Changing a nanobody's interface with YopX

The target was the YopX protein from Flavobacteriia: MMIDQKNKYRLRLNSRIIGYAEETEDGLLFKGREPLWWMRGKPNYSQIDKFVGIQDKFHRDIYENDLVNYRLNAASQMRKGIILLDEKEKSFGILDLESKHFTHLFLGEICLFNSEKMEIYSHLFNHPELENKFNKL

The starting binder was this nanobody, numbered sequentially along its chain: QVQLVESGGGLVQAGDSLRLSCAASGRTSLILAMGWFRQAPGKERERVASILWSDSSTDYADSVKGRFTISRDNAKRTLYLQMNTLKPEDTAVYYCAAQYLGLLDYWGQGTQVTVSS

The predicted pose of the binder on its target:
Amino acid sequence: MMIDQKNKYRLRLNSRIIGYAEETEDGLLFKGREPLWWMRGKPNYSQIDKFVGIQDKFHRDIYENDLVNYRLNAASQMRKGIILLDEKEKSFGILDLESKHFTHLFLGEICLFNSEKMEIYSHLFNHPELENKFNKL
Amino acid sequence: QVQLVESGGGLVQAGDSLRLSCAASGRTSLILAMGWFRQAPGKERERVASILWSDSSTDYADSVKGRFTISRDNAKRTLYLQMNTLKPEDTAVYYCAAQYLGLLDYWGQGTQVTVSS
Repeated sequence: MMIDQKNKYRLRLNSRIIGYAEETEDGLLFKGREPLWWMRGKPNYSQIDKFVGIQDKFHRDIYENDLVNYRLNAASQMRKGIILLDEKEKSFGILDLESKHFTHLFLGEICLFNSEKMEIYSHLFNHPELENKFNKL
Repeated sequence: QVQLVESGGGLVQAGDSLRLSCAASGRTSLILAMGWFRQAPGKERERVASILWSDSSTDYADSVKGRFTISRDNAKRTLYLQMNTLKPEDTAVYYCAAQYLGLLDYWGQGTQVTVSS
């Protein structure tokens, strides 16, 4: 089944989530944990994580740099991976923390993972050791 | 890619009012906030007023509170600055600016406001 979602973004300063923004016809609809920058001068965020177009088993939006428990099929044990962008193909996928294999989330418009196979358990930006090791493809 | 075009500046007397407009075009769907800035000769550019797109909350420089009002018309993609009770110290080039996703700022070319005593 195809995913038809508006562009959504997570705004942060390093490991601190400032808030979320959703693209609308009239501009970005921002919902923040902290006041947005221009009310205080300079911007208070420096990183942006993009919504990847799917939700996990608890209906939470999955973003770039999320750490997920995932399985390849119903018979497989859960594995751990990082949600990252494949820069060459401009598409998101999962980089497995153990095998280092990268699996794309989509083949064209078809999502290769249903929500029951994925669960967010943390974020890469809360794990400096992993961030230094796996930040790029 | 956003283009901002200011209008409404001019020469007025102290105590007069002016209304500035800023028309936004291009991909405006990625604008987080907009604002008005001004620069007087020999001075640093300063924020005058800003408005957050998500909830229309506003903020003003102390020097203009109670005299200036920032507003927007979403249908026209236009930002306004109503300037009442103008003073000679309000003389400046006024710039419209937009904060864009990705930490980019877009600026208009500016419009001159001159307040004579």

All structures and binding outcomes were computed predictions, not laboratory measurements.

The first design had leucine in place of Asp59 in CDR2 and phenylalanine in place of Leu101 in CDR3. It was predicted to bind less strongly than the start, which remained the working design. Asp59 had rested against target Met39, and Leu101 against target Tyr9, Leu28 and Ile48. A rigid ring may have fitted that hydrophobic patch poorly, but the variant could not be placed reliably, and either change could have been responsible.

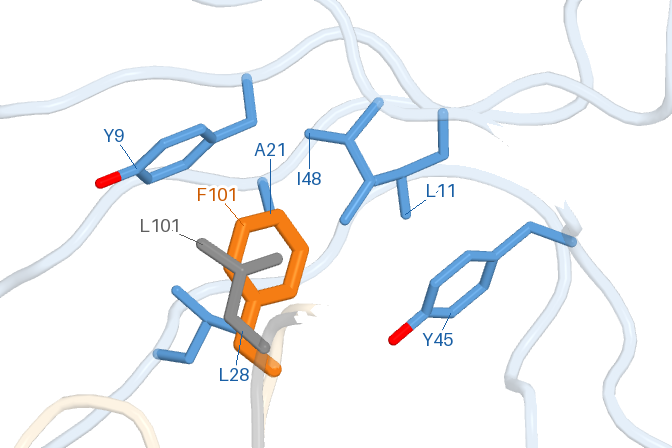
Phenylalanine (orange) in place of binder Leu101 (gray), with target residues including Tyr9, Leu28 and Ile48 (blue). Each close-up shows one of several predicted models, with close polar atoms joined by dashes; the description keeps to bonds found in a majority of the models.

Threonine in place of Arg27 in CDR1, with valine in place of Ala97 and proline in place of Gly102 in CDR3, produced looser predicted binding than the working design. Threonine could not keep Arg27's salt bridge to target Glu23. Ala97 had touched target Trp38, while Gly102 had grazed target Tyr45 and Ile48. Lost charge, added bulk or a stiffer backbone might each have hurt; the new pose was uncertain.

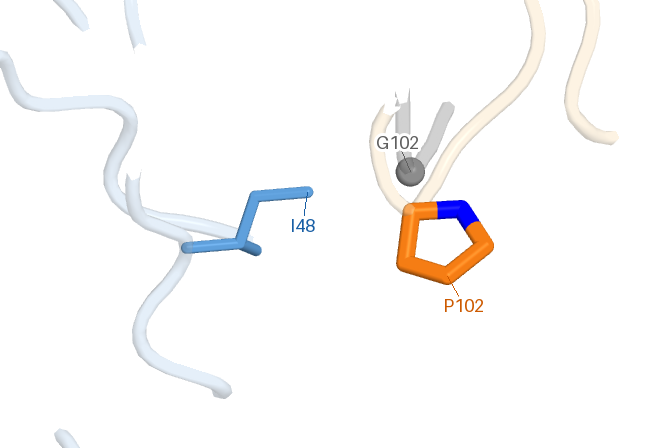
Proline in place of binder Gly102, with target Ile48.

Lysine in place of Leu32 in CDR1 and glycine in place of Asp105 in CDR3 had an unfavorable computed effect on binding. Leu32 had sat among target Leu28, Leu36, Trp37 and Tyr45, where burying a charge would likely be costly. Asp105 had only brushed target Trp38. No dependable structure emerged, and the two effects could not be separated.

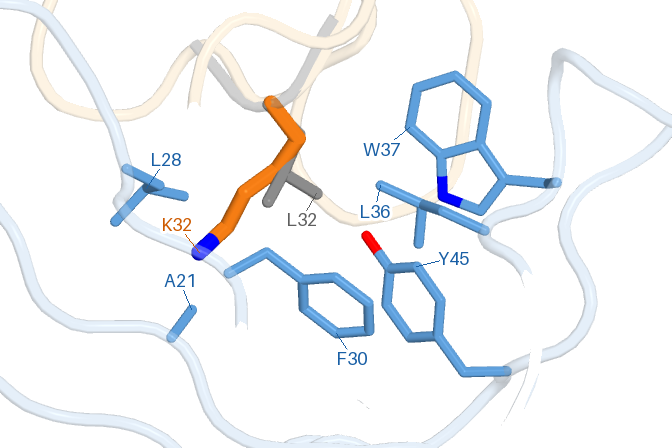
Lysine in place of binder Leu32, overlaid on the earlier pose, with target Leu28, Leu36, Trp37 and Tyr45.

Lysine in place of Gly35 in CDR1 and asparagine in place of Leu103 in CDR3 gave a predicted affinity gain, and both entered the working design. Gly35 had scarcely reached target Trp38; lysine hydrogen-bonded to the target backbone at Trp38 and Gly41. Leu103 had lain against target Tyr45 and Ser46; asparagine met target Pro43 and Tyr45 and bonded to the latter's backbone, as binder Gly102 now did too. These bonds plausibly outweighed some lost packing on target Leu36 and Trp38.

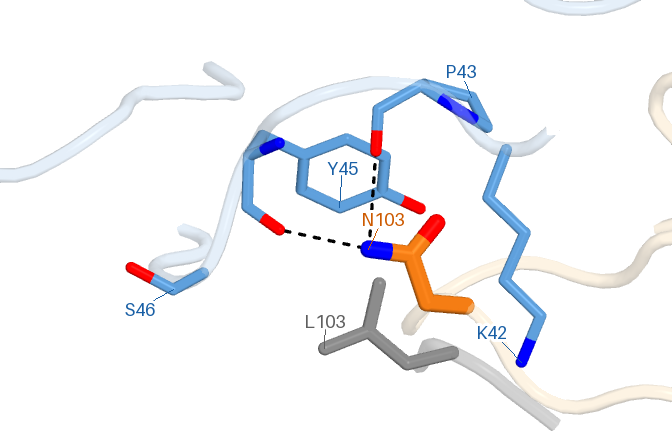
Asparagine in place of binder Leu103, with target Pro43, Tyr45 and Ser46.

With tyrosine in place of Arg27, the modelled interaction lost much of its strength against the working design. No trustworthy pose was found, but neutral tyrosine could not form the salt bridge to target Glu23, suggesting that the positive charge mattered.

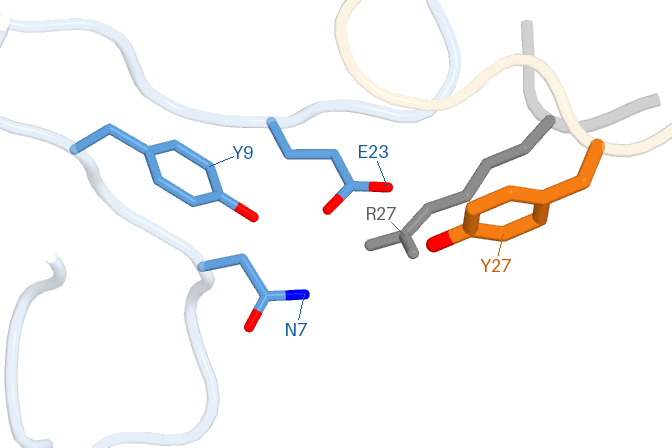
Tyrosine in place of binder Arg27, overlaid on the earlier pose, with target Asn7, Tyr9 and Glu23.

Alanine in place of Leu32 enhanced predicted affinity and was kept. Leucine had by now been touching target Leu28 and Trp38, and alanine retained both contacts. Elsewhere, binder Gln99 traded target Pro43 for Trp38, and the backbone of binder Asn103 gained a hydrogen bond to target Lys42. The benefit may therefore have come from CDR3 settling differently.

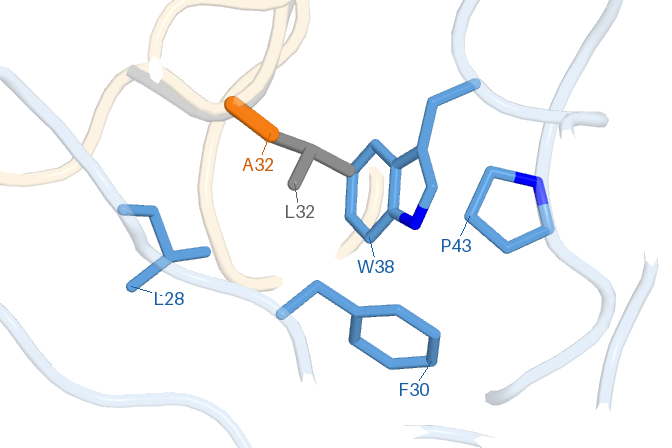
Alanine in place of binder Leu32, with target Leu28, Phe30 and Trp38.

The design with threonine in place of Ile31 in CDR1 and glycine in place of Asp59 was expected to bind far less strongly. Ile31 had paired backbone to backbone with target Leu28, which threonine could in principle also do. Glycine, however, had no side chain to replace Asp59's packing on target Met39 and Arg40 or its salt bridge to that arginine. This offered one possible explanation, though the pose was unresolved.

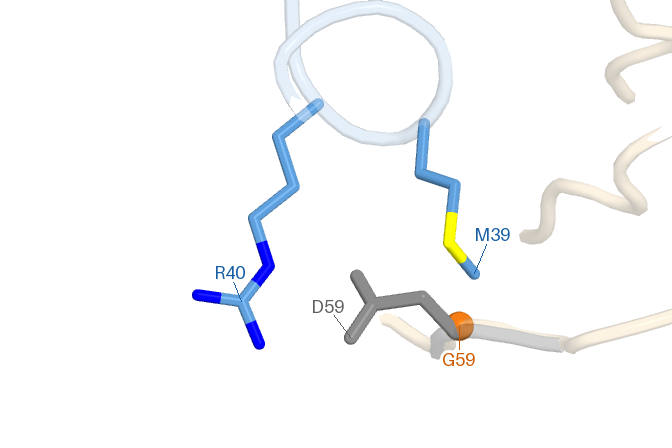
Glycine in place of binder Asp59, overlaid on the earlier pose, with target Met39 and Arg40.

Aspartate in place of Ser57 in CDR2, arginine in place of Leu101 and leucine in place of Asp105 produced much looser predicted binding than the working design. The first put a charge where serine had touched target Met39, the second put one at the target's hydrophobic Tyr9, Leu28 and Ile48 patch, and the third removed a salt bridge to target Lys42. Any could have contributed, and the complex could not be modelled with confidence.

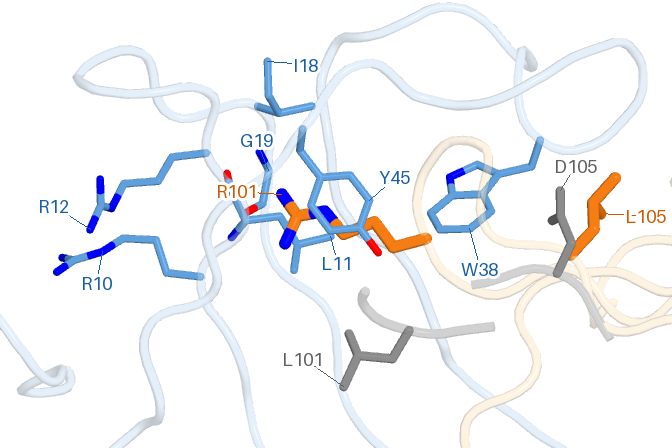
Arginine in place of binder Leu101 and leucine in place of Asp105, overlaid on the earlier pose, with target Leu11, Trp38 and Tyr45.

Methionine in place of Ala32 had a strongly unfavorable computed effect on binding. It kept alanine's contacts with target Leu28 and Trp38 and added Phe30, but binder Gln99 and Asn103 lost their hydrogen bonds to target Gly41 and Lys42, respectively. Extra contact in one loop apparently came at the expense of another.

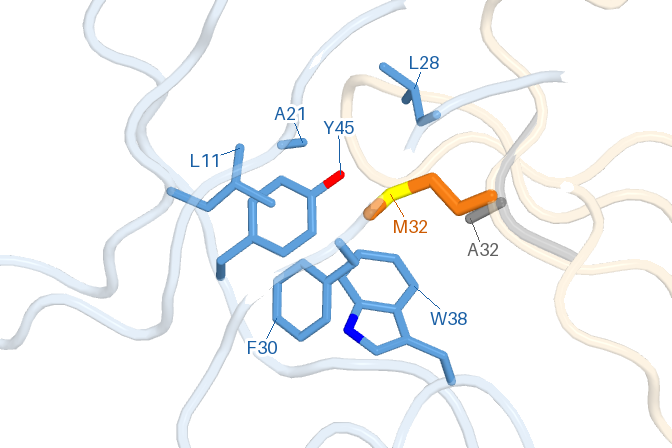
Methionine in place of binder Ala32, with target Leu28, Phe30 and Trp38.

Threonine in place of Ser29 in CDR1, tryptophan in place of Ala32 and leucine in place of Gln99 in CDR3 brought a predicted affinity gain, and all three were carried forward. Tryptophan spread across target Leu11, Ala21, Leu28, Phe30 and Tyr45 and hydrogen-bonded to that tyrosine; its broad ring, with one polar NH, seemed well suited to this mostly nonpolar surface. Threonine added packing on target Thr24 and Glu25. Leucine met target Lys42, giving up glutamine's contact with target Trp38 and bond to Gly41, and binder Arg72 lost a bond to target Asp26. The gain belonged to the combination.

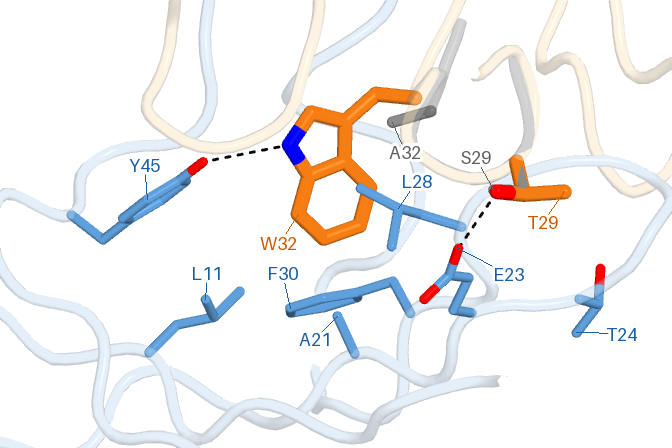
Tryptophan in place of binder Ala32 and threonine in place of Ser29, with target Leu11, Glu23, Leu28, Phe30 and Tyr45.

With valine in place of Trp32, glutamate in place of Leu52 in CDR2 and glutamate in place of Gly102, the modelled interaction became far weaker than the working design's. Valine only skimmed the surface that tryptophan had covered. Glu52 touched target Trp37 and Trp38, where leucine had touched Trp38 and Met39. Glu102 bonded to target Tyr9, but glycine's backbone bond to target Tyr45 was gone. The binder shifted, and its Ile31 and Lys35 lost their bonds to target Leu28 and Gly41. The new contacts seemingly could not compensate.

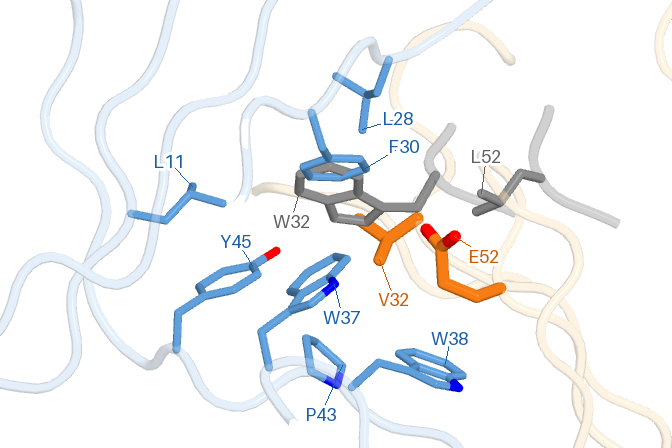
Valine in place of binder Trp32 and glutamate in place of Leu52, with target Leu28, Trp37, Trp38 and Tyr45.

Alanine in place of Leu101 sharply reduced predicted affinity. Although no reliable pose resulted, this single change pointed to the value of leucine's reach: a methyl group was probably too small to fill the space among target Tyr9, Leu28 and Ile48.

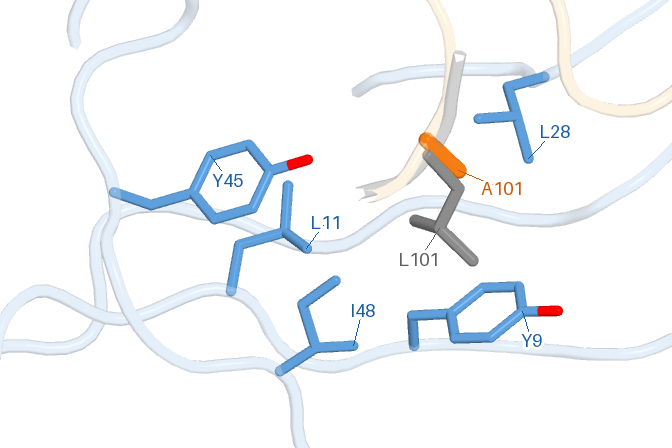
Alanine in place of binder Leu101, with target Tyr9, Leu28 and Ile48.

The design with serine in place of Thr29 was expected to bind about as strongly, and threonine stayed. Serine lost the packing on target Thr24 and Glu25 but kept the hydrogen bond to target Glu23 and the backbone pairing with Leu28. Threonine's methyl thus seemed dispensable, implying that the earlier gain had come from binder Trp32, Leu99 or both.

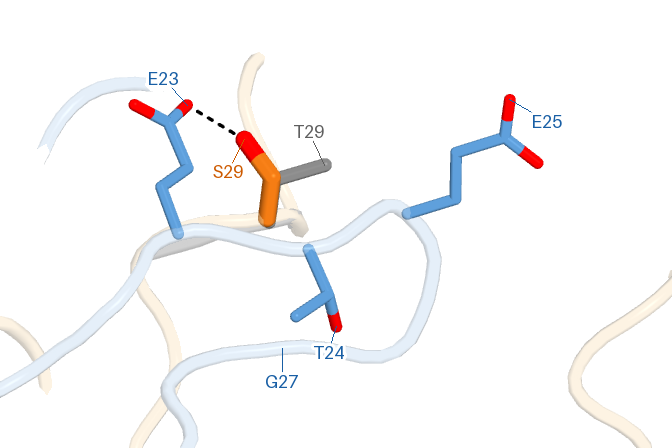
Serine in place of binder Thr29, with target Glu23, Thr24 and Glu25.

Tryptophan in place of Ser54 and tyrosine in place of Thr58, both in CDR2, produced far looser computed binding than the working design. Ser54 had hydrogen-bonded to the target backbone at Asp26 and Leu28, whereas Thr58 had hardly met target Met39. A bulky ring at position 54 may have blocked that close approach, but paired changes and an uncertain pose left the cause open.

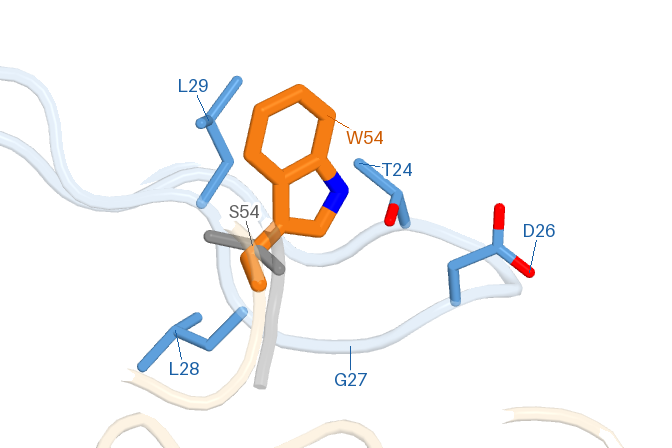
Tryptophan in place of binder Ser54, with target Asp26, Gly27 and Leu28.

The predicted effect of tyrosine in place of Ile31 was strongly unfavorable for binding. Isoleucine's hydrogen bond to target Leu28 had used only backbone atoms, and the variant had no credible pose, so the contacts did not explain the loss.

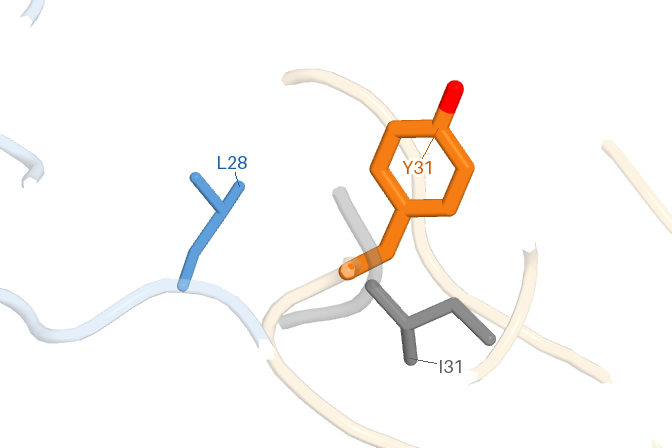
Tyrosine in place of binder Ile31, overlaid on the earlier pose, with target Leu28.

Valine in place of Leu52 left predicted affinity about level, and leucine was retained. Valine still lay against target Trp38 and Met39, although binder Ser57 lost touch with that methionine. Either branched hydrophobic side chain appeared sufficient here.

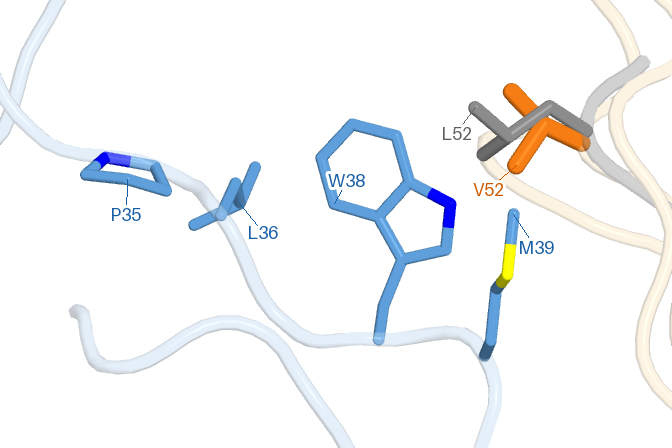
Valine in place of binder Leu52, with target Trp38 and Met39.

The best design overall had threonine in place of Ser29, tryptophan in place of Leu32, lysine in place of Gly35, leucine in place of Gln99 and asparagine in place of Leu103. It was predicted to bind far better than the start, with moderate confidence in its modelled interface.

Its sequence was: QVQLVESGGGLVQAGDSLRLSCAASGRTTLIWAMKWFRQAPGKERERVASILWSDSSTDYADSVKGRFTISRDNAKRTLYLQMNTLKPEDTAVYYCAALYLGNLDYWGQGTQVTVSS

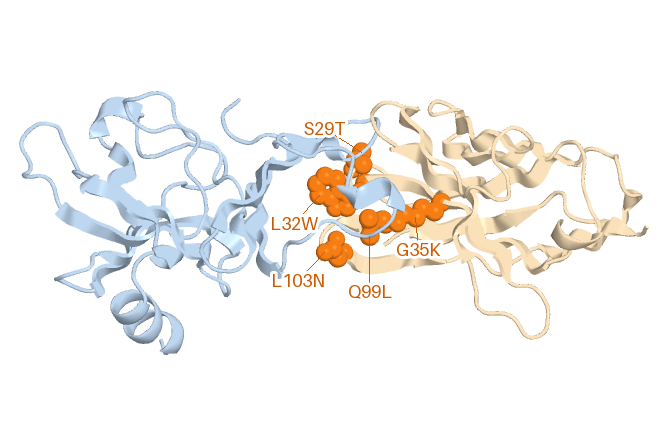
The final complex, with the target pale blue, the binder pale orange and side chains that differ from the start as orange spheres.

Taken together, the predictions favored well-fitted hydrophobic side chains around target Leu28: leucine at binder position 101 and, alongside Leu99, tryptophan at 32. Size alone was no guide at 32, since alanine outperformed both leucine and methionine. Leucine or valine at binder position 52 suited target Trp38 and Met39.

Around these, the favored designs hydrogen-bonded to the target backbone through binder Ile31, Ser54, Gly102 and the jointly introduced Lys35 and Asn103, with serine or threonine at 29 also engaging target Glu23. They kept complementary charges, pairing binder Arg27, Asp59 and Asp105 with target Glu23, Arg40 and Lys42, respectively.

The clearest changes to avoid in the binder were tyrosine at 27 or 31, methionine at 32 and alanine at 101. Less certainly, because they came with other changes, the predictions also disfavored putting charges against hydrophobic patches, removing the aspartates at 59 and 105, and enlarging Ser54 or Gly102.